The target is methylated-DNA--[protein]-cysteine S-methyltransferase from a Patescibacteria bacterium.

Target sequence: MNRFQYRVLKLTSEIPKGSITTYKILAEKLGTKAYKAVGSALKNNPTPIIIPCHRVVKSNGELGGFSSKVYRKEDLLREEGIEIKNNKIINFKERVYRF

Starting minibinder sequence: KRDPIAEYMIQQVEKLFNEPPKSPKVKKIKKKFYKEIKKKRSVEEFEKVMRKLFLKFLKLKEK

The two are predicted to dock like this:
Amino acid sequence: MNRFQYRVLKLTSEIPKGSITTYKILAEKLGTKAYKAVGSALKNNPTPIIIPCHRVVKSNGELGGFSSKVYRKEDLLREEGIEIKNNKIINFKERVYRF
Amino acid sequence: KRDPIAEYMIQQVEKLFNEPPKSPKVKKIKKKFYKEIKKKRSVEEFEKVMRKLFLKFLKLKEK
Repeated sequence: MNRFQYRVLKLTSEIPKGSITTYKILAEKLGTKAYKAVGSALKNNPTPIIIPCHRVVKSNGELGGFSSKVYRKEDLLREEGIEIKNNKIINFKERVYRF
Repeated sequence: KRDPIAEYMIQQVEKLFNEPPKSPKVKKIKKKFYKEIKKKRSVEEFEKVMRKLFLKFLKLKEK
């Protein structure tokens, strides 16, 4: 695991249950515009749920990818009280966590 | 009997303990992990404990 991936995962660990953030917000907090690299680091998260990568979504409110083959991103988010319709977060602005 | 989510978290971490490199620092975290999973906790509290231990583990694997 490289230092960049560690920084992405560590920052992701701060997102509280019932909130989400975006790939863009994570990248900006890390001082980078490498949005794809952030997405890749999250996709390669070896321990989903422990590091809550399911709480990171696209800026347009769409869910995006997820690293678990056992749990669905949508199901984990709904269990946390987040409403999803047509692959998009409902009340997206109210759910966004900024570090 | 453990919550399925807690069991999933344990399994994911155990897979990583079996991956090289194995060092004294990794062995120490592994020992603490097995001590912590025996304690009774809510799933939410267990998740927080696992997160702390796993972040330490990831830092050791960082280059």

The structures here are computed rather than measured, so every effect on binding is a prediction.

The first mutant, Met50Phe, is predicted to bind much worse than the starting design, which serves as the template until a mutant improves on it. Position 50, on the binder's third helix, rests against target Ile50 with either side chain, but binder Leu58 now loses target Leu9. A rigid ring may fit here less easily than flexible methionine.

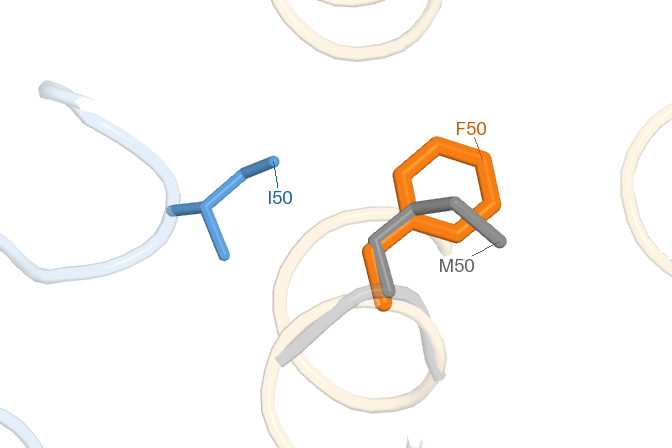
Met50Phe beside target Ile50, with the old side chain in gray, the new one in orange and the target in blue. Only one of the repeated predictions is pictured each time, with dashes for its possible hydrogen bonds; the text follows the consensus of the predictions, so the two can differ.

Met50Ile also lowers predicted affinity, though less severely. Isoleucine makes no lasting contact with the target, binder Gln12 loses its hydrogen bond to the backbone of target Pro46, and binder Leu58 again leaves target Leu9. Methionine's long, unbranched shape seems to matter beyond simple hydrophobicity.

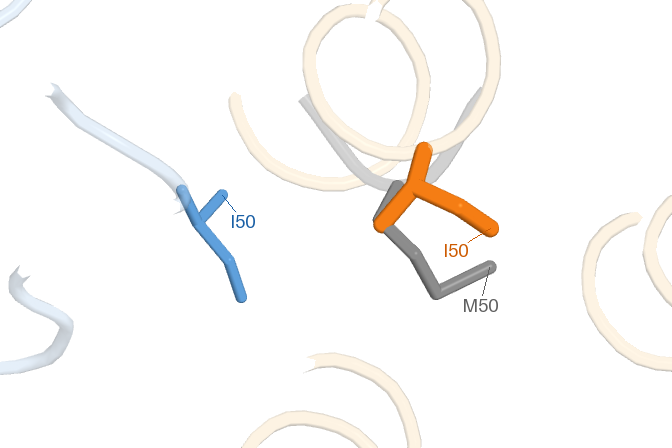
Met50Ile beside target Ile50.

Next door, Arg51Gln is strongly disfavored by the calculation. The binder's arginine lies against target Ser13 and Ile50 and hydrogen-bonds to the backbone of Ile49 and Ile50, in a target loop. Glutamine keeps only the bond to Ile50. Removing a positive charge near target Arg55 apparently cannot make up for the lost reach and packing.

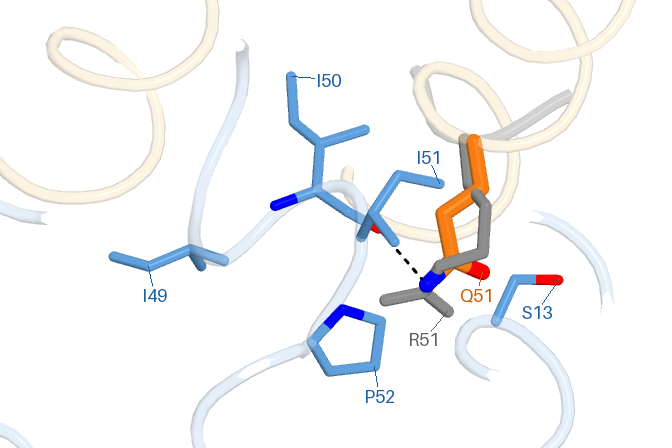
Arg51Gln with target Ser13, Ile49 and Ile50.

Leu58Phe leaves predicted affinity about the same. Farther along the third helix, leucine touches target Met1, Tyr6 and Leu9, and phenylalanine adds Pro46. Meanwhile, binder Phe54 loses target Pro46 and Ile51, and binder Gln12 loses its hydrogen bond. Gains and losses may cancel, and the template keeps leucine.

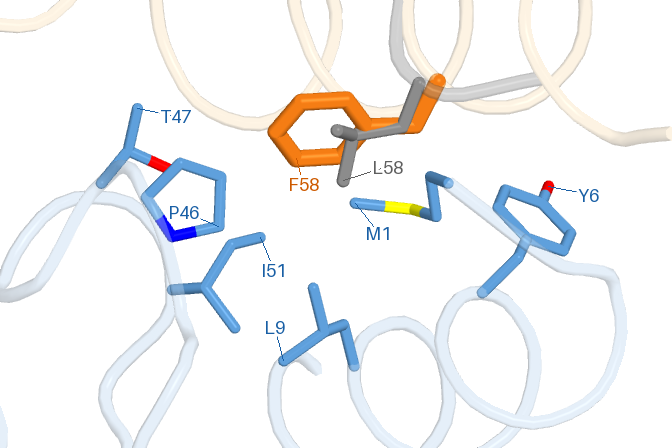
Leu58Phe among target Met1, Tyr6, Leu9 and Pro46.

Arg51Ala/Glu62Tyr is expected to hurt binding badly. It removes both the arginine that grips the target loop and the glutamate that forms a salt bridge with target Arg3. The binder can no longer be placed reliably, and this mutant cannot apportion the blame between its edits.

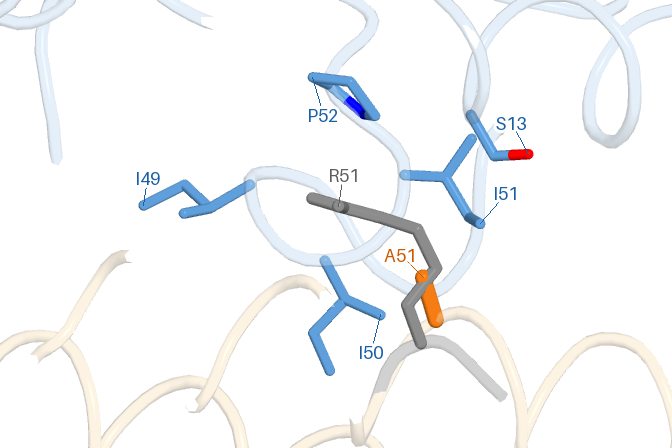
Arg51Ala with target Ser13, Ile49 and Ile50.

Lys63Ala makes little difference to predicted binding and is not kept. The binder's last residue hydrogen-bonds to target Met1 backbone to backbone, which alanine can do just as lysine does.

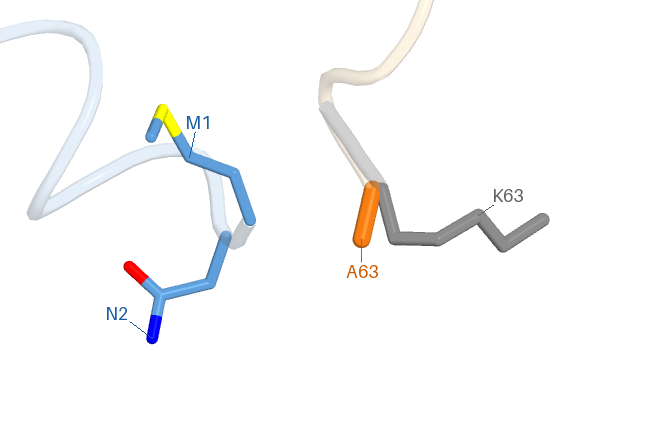
Lys63Ala near target Met1 and Asn2.

With Leu58Asn, predicted affinity is lower. Asparagine still meets target Met1 and Tyr6 but misses Leu9, and binder Arg51 loses its bond to the backbone of target Ile49. A polar amide is probably a poor match for this greasy patch.

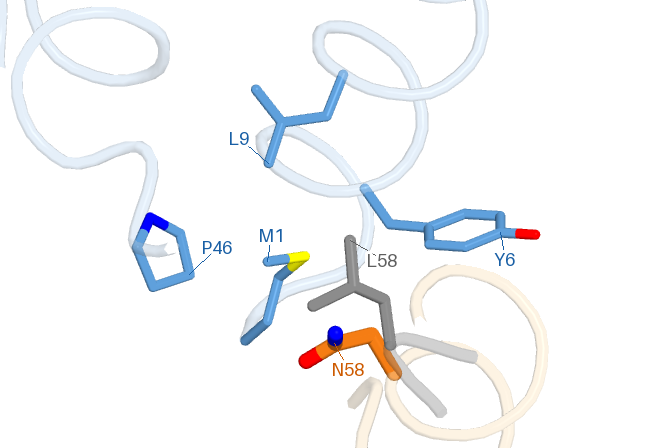
Leu58Asn among target Met1, Tyr6 and Leu9.

Arg51Leu is predicted to bind far worse. Leucine touches only target Ser13, and its side chain cannot hydrogen-bond to the loop. Binder Gln12 and Phe54 also let go of target Pro46, and binder Met50 leaves target Ile50, suggesting that arginine helps seat the surrounding interface.

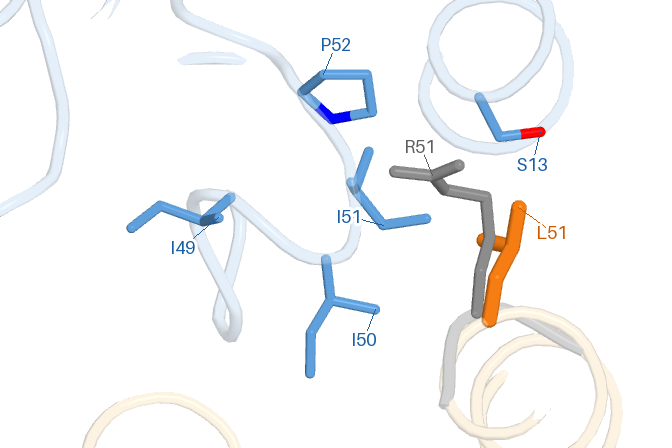
Arg51Leu with target Ser13, Ile49 and Ile50.

The calculation heavily disfavors Leu55Lys. In the template, this third-helix leucine nestles against target Lys10 and Ile51, whereas the mutant has no dependable bound arrangement to inspect. A plausible cause is that lysine brings a charge into a nonpolar contact, right beside another positive residue.

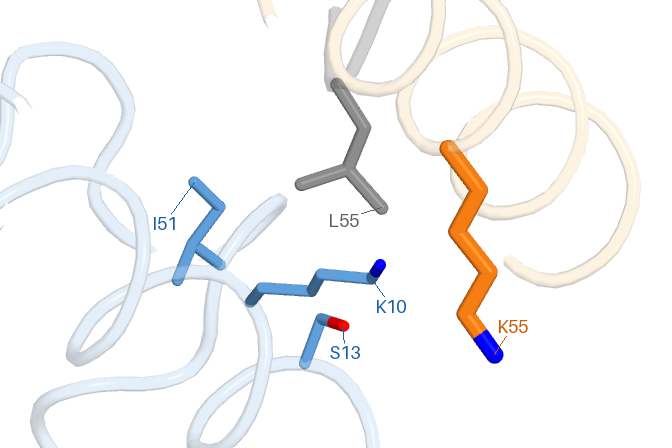
Leu55Lys near target Lys10, Ser13 and Ile51.

Predicted affinity is much lower for Phe54Tyr/Leu58Tyr. Binder Phe54 ordinarily covers target Pro46, Thr47, Ile50 and Ile51, while binder Leu58 fills the patch around target Tyr6. The extra bulk and hydroxyl groups may be hard to accommodate, but the modeled complex is too uncertain to show this, and neither edit can be singled out.

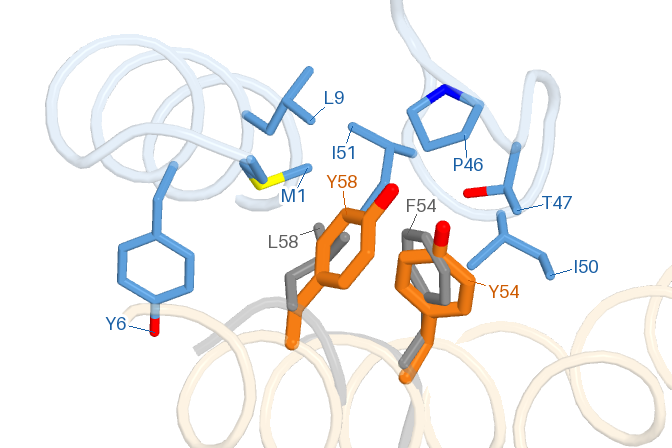
Phe54Tyr/Leu58Tyr with target Met1, Tyr6, Leu9, Pro46, Thr47, Ile50 and Ile51.

Leu55Ile is predicted to bind about as well as the template. Isoleucine retains target Lys10 and Ile51 and adds Ser13. Elsewhere, binder Arg51 gains target Pro52 while binder Tyr8 loses target Pro48. The site seems to tolerate another hydrophobic side chain of the same size, but the edit is not adopted.

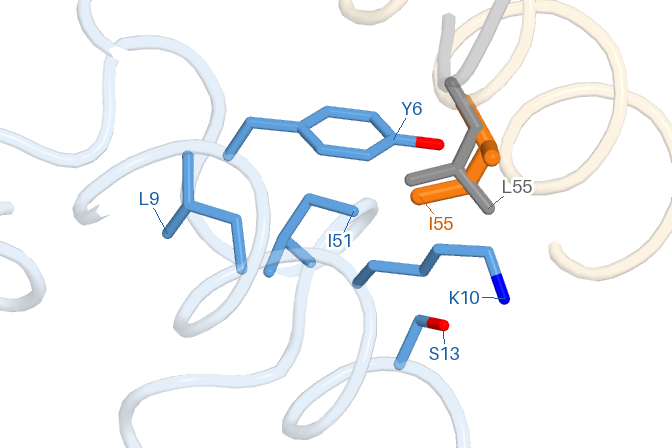
Leu55Ile near target Lys10, Ser13 and Ile51.

Glu62Ala is predicted to bind better, and this mutant becomes the template. At the end of the third helix, glutamate's packing and salt bridge with target Arg3 give way to alanine resting on target Tyr6. Exposed salt bridges often contribute little because water competes for both charges, so a small nonpolar contact and alanine's preference for helices may be worth more.

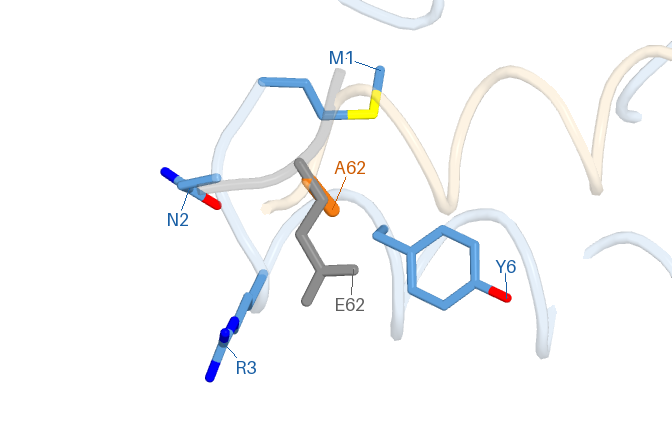
Glu62Ala beside target Arg3 and Tyr6.

On this new template, Arg51Phe is expected to hurt severely. No trustworthy placement of the binder emerges. Phenylalanine offers surface for packing, but its inability to donate arginine's hydrogen bonds to the target backbone is a likely problem.

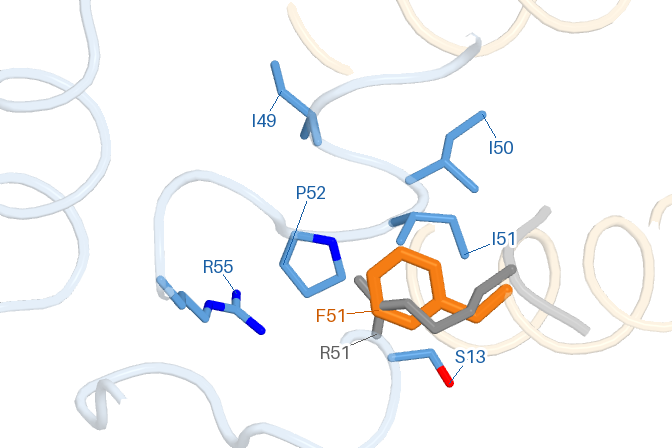
Arg51Phe with target Ser13, Ile49, Ile50 and Arg55.

Ile5Met/Phe54Val is strongly favored by the calculation, and both edits join Glu62Ala in the template. On the first helix, methionine meets target Ile49 and Tyr71 just as isoleucine does. Valine keeps target Ile50 and Ile51 but gives up Pro46 and Thr47. Binder Leu16 picks up target Thr47, and binder Lys61 reaches target Met1.

There are other losses: binder Tyr8 leaves target Pro48, binder Glu47 loses its salt bridge to target Arg55, and binder Arg51 no longer bonds to target Ile49. The contacts alone do not explain so large a gain. A smaller residue at 54 might let the helices settle more comfortably, but either edit could be responsible.

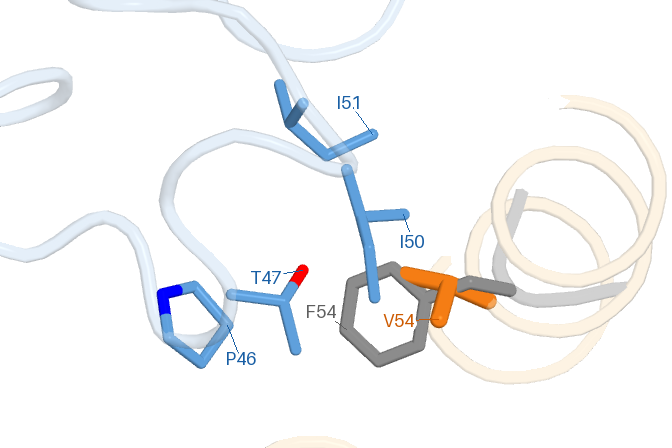
Phe54Val against target Pro46, Thr47, Ile50 and Ile51.

Tyr8Phe/Val54Met has lower predicted affinity than the updated template. On the first helix, phenylalanine keeps target Ile49, Val70 and Tyr71 and adds Pro48, but lacks tyrosine's hydrogen bond to target Ser68. Methionine trades target Ile51 for Thr47. Binder Glu47 and Arg51 recover their earlier bonds, while Leu16 and Lys61 lose their new contacts. The missing hydroxyl, the longer side chain at 54, or both could account for the decline.

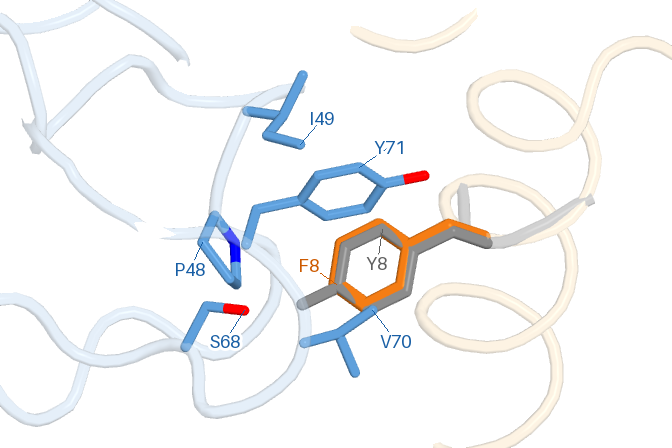
Tyr8Phe among target Pro48, Ile49, Ser68, Val70 and Tyr71.

Lys59Glu is expected neither to help nor to hurt appreciably, so lysine stays. Either residue leans on target Tyr6 from the third helix, which suggests that the sign of the charge matters little here.

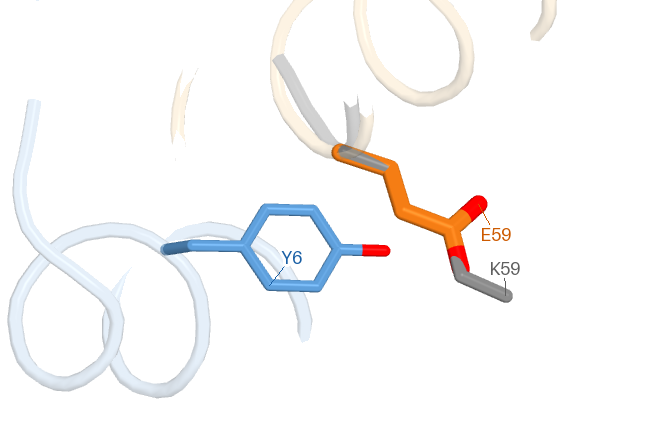
Lys59Glu beside target Tyr6.

Met9Arg/Val54Ala is predicted to bind much worse. Arginine, on the first helix, preserves methionine's contact with target Ile50, but alanine only grazes target Thr47 and Ile50 and loses Ile51. Binder Met50 and Lys61 lose their packing too. Alanine may be too small, or a charge may be unwelcome beside target Ile50; the paired edits leave this open.

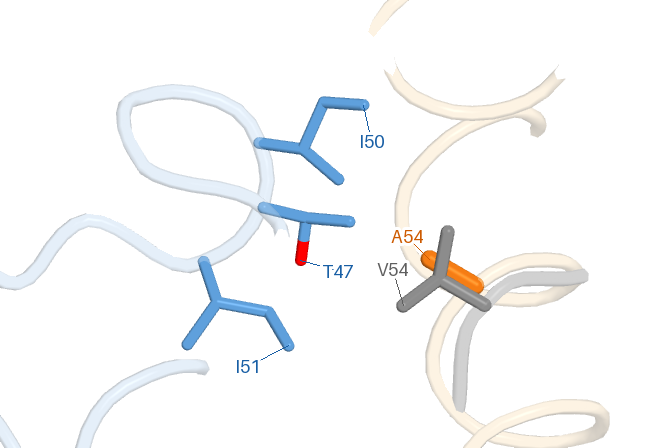
Val54Ala near target Thr47, Ile50 and Ile51.

For Leu58Met/Lys61Met, predicted affinity is essentially unchanged, and neither edit is kept. Methionine at 58 holds target Met1 and Tyr6 and extends to Leu9 and Pro46, while the one at 61 only brushes target Met1, where lysine sits more closely. Binder Lys63 gains backbone hydrogen bonds to target Met1 and Arg3. Added contacts evidently need not improve the prediction.

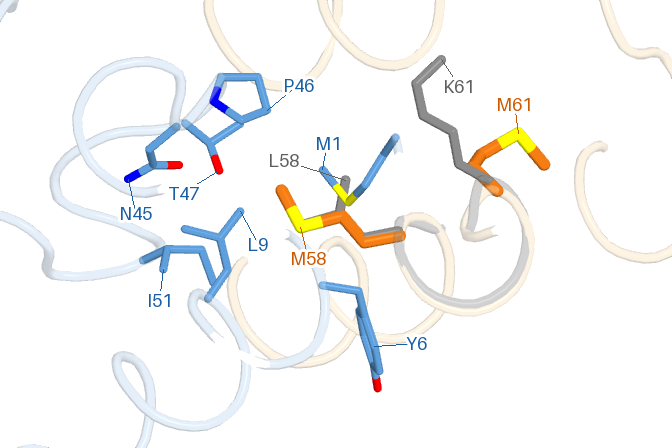
Leu58Met/Lys61Met with target Met1, Tyr6, Leu9 and Pro46.

Arg51Trp is sharply disfavored by the calculation. Tryptophan touches and hydrogen-bonds to target Ser13 but abandons target Ile50, and binder Leu55 comes away from target Lys10 and Ile51. The bulky ring seems to disturb its neighbor without replacing arginine's hold on the loop.

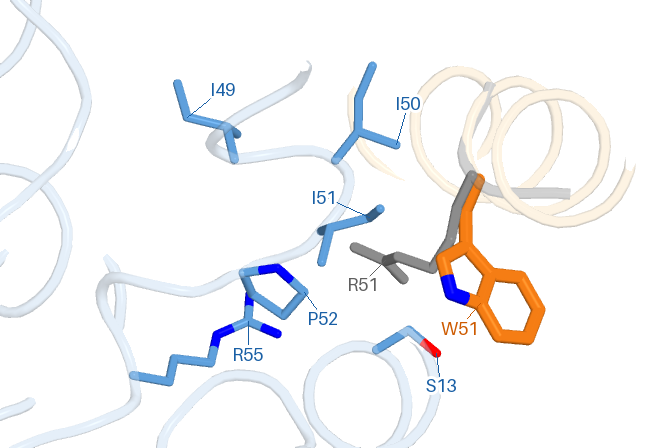
Arg51Trp with target Ser13, Ile50 and Ile51.

The best design overall is Ile5Met/Phe54Val/Glu62Ala, which is predicted to bind far better than the starting design and has a confidently modeled interface.

Final sequence: KRDPMAEYMIQQVEKLFNEPPKSPKVKKIKKKFYKEIKKKRSVEEFEKVMRKLVLKFLKLKAK

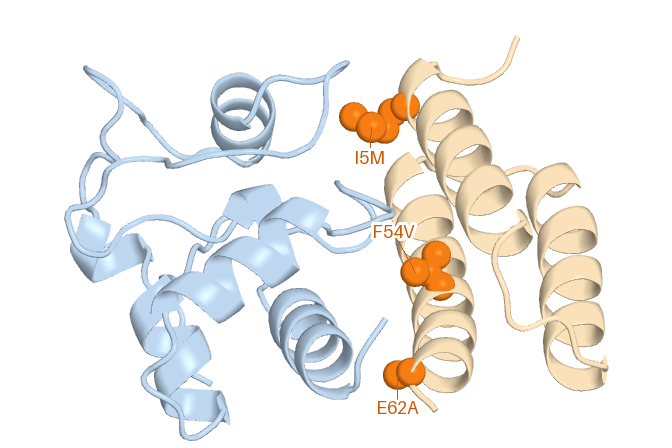
The final complex, with the target in pale blue, the binder in pale orange and the Ile5Met/Phe54Val/Glu62Ala side chains as orange spheres.

The predictions favor a binder that surrounds the target's Ile49, Ile50 and Ile51 with nonpolar side chains and hydrogen-bonds to that loop's backbone through binder Arg51. Every replacement tried for this arginine is strongly disfavored, despite its closeness to target Arg55. Around it, the preferred binder residues are methionine at 50 and leucine or isoleucine at 55. Valine at 54 is favored together with methionine at 5. Binder Tyr8, with its bond to target Ser68, and binder Met9 are sensible to retain, although neither is tested alone.

Toward target Met1 and Tyr6, the calculations favor a hydrophobic residue at binder position 58 and alanine over glutamate at 62, while 59 and 63 tolerate the changes tried. They argue against phenylalanine or isoleucine at 50, lysine at 55, asparagine at 58, and paired tyrosines at 54 and 58.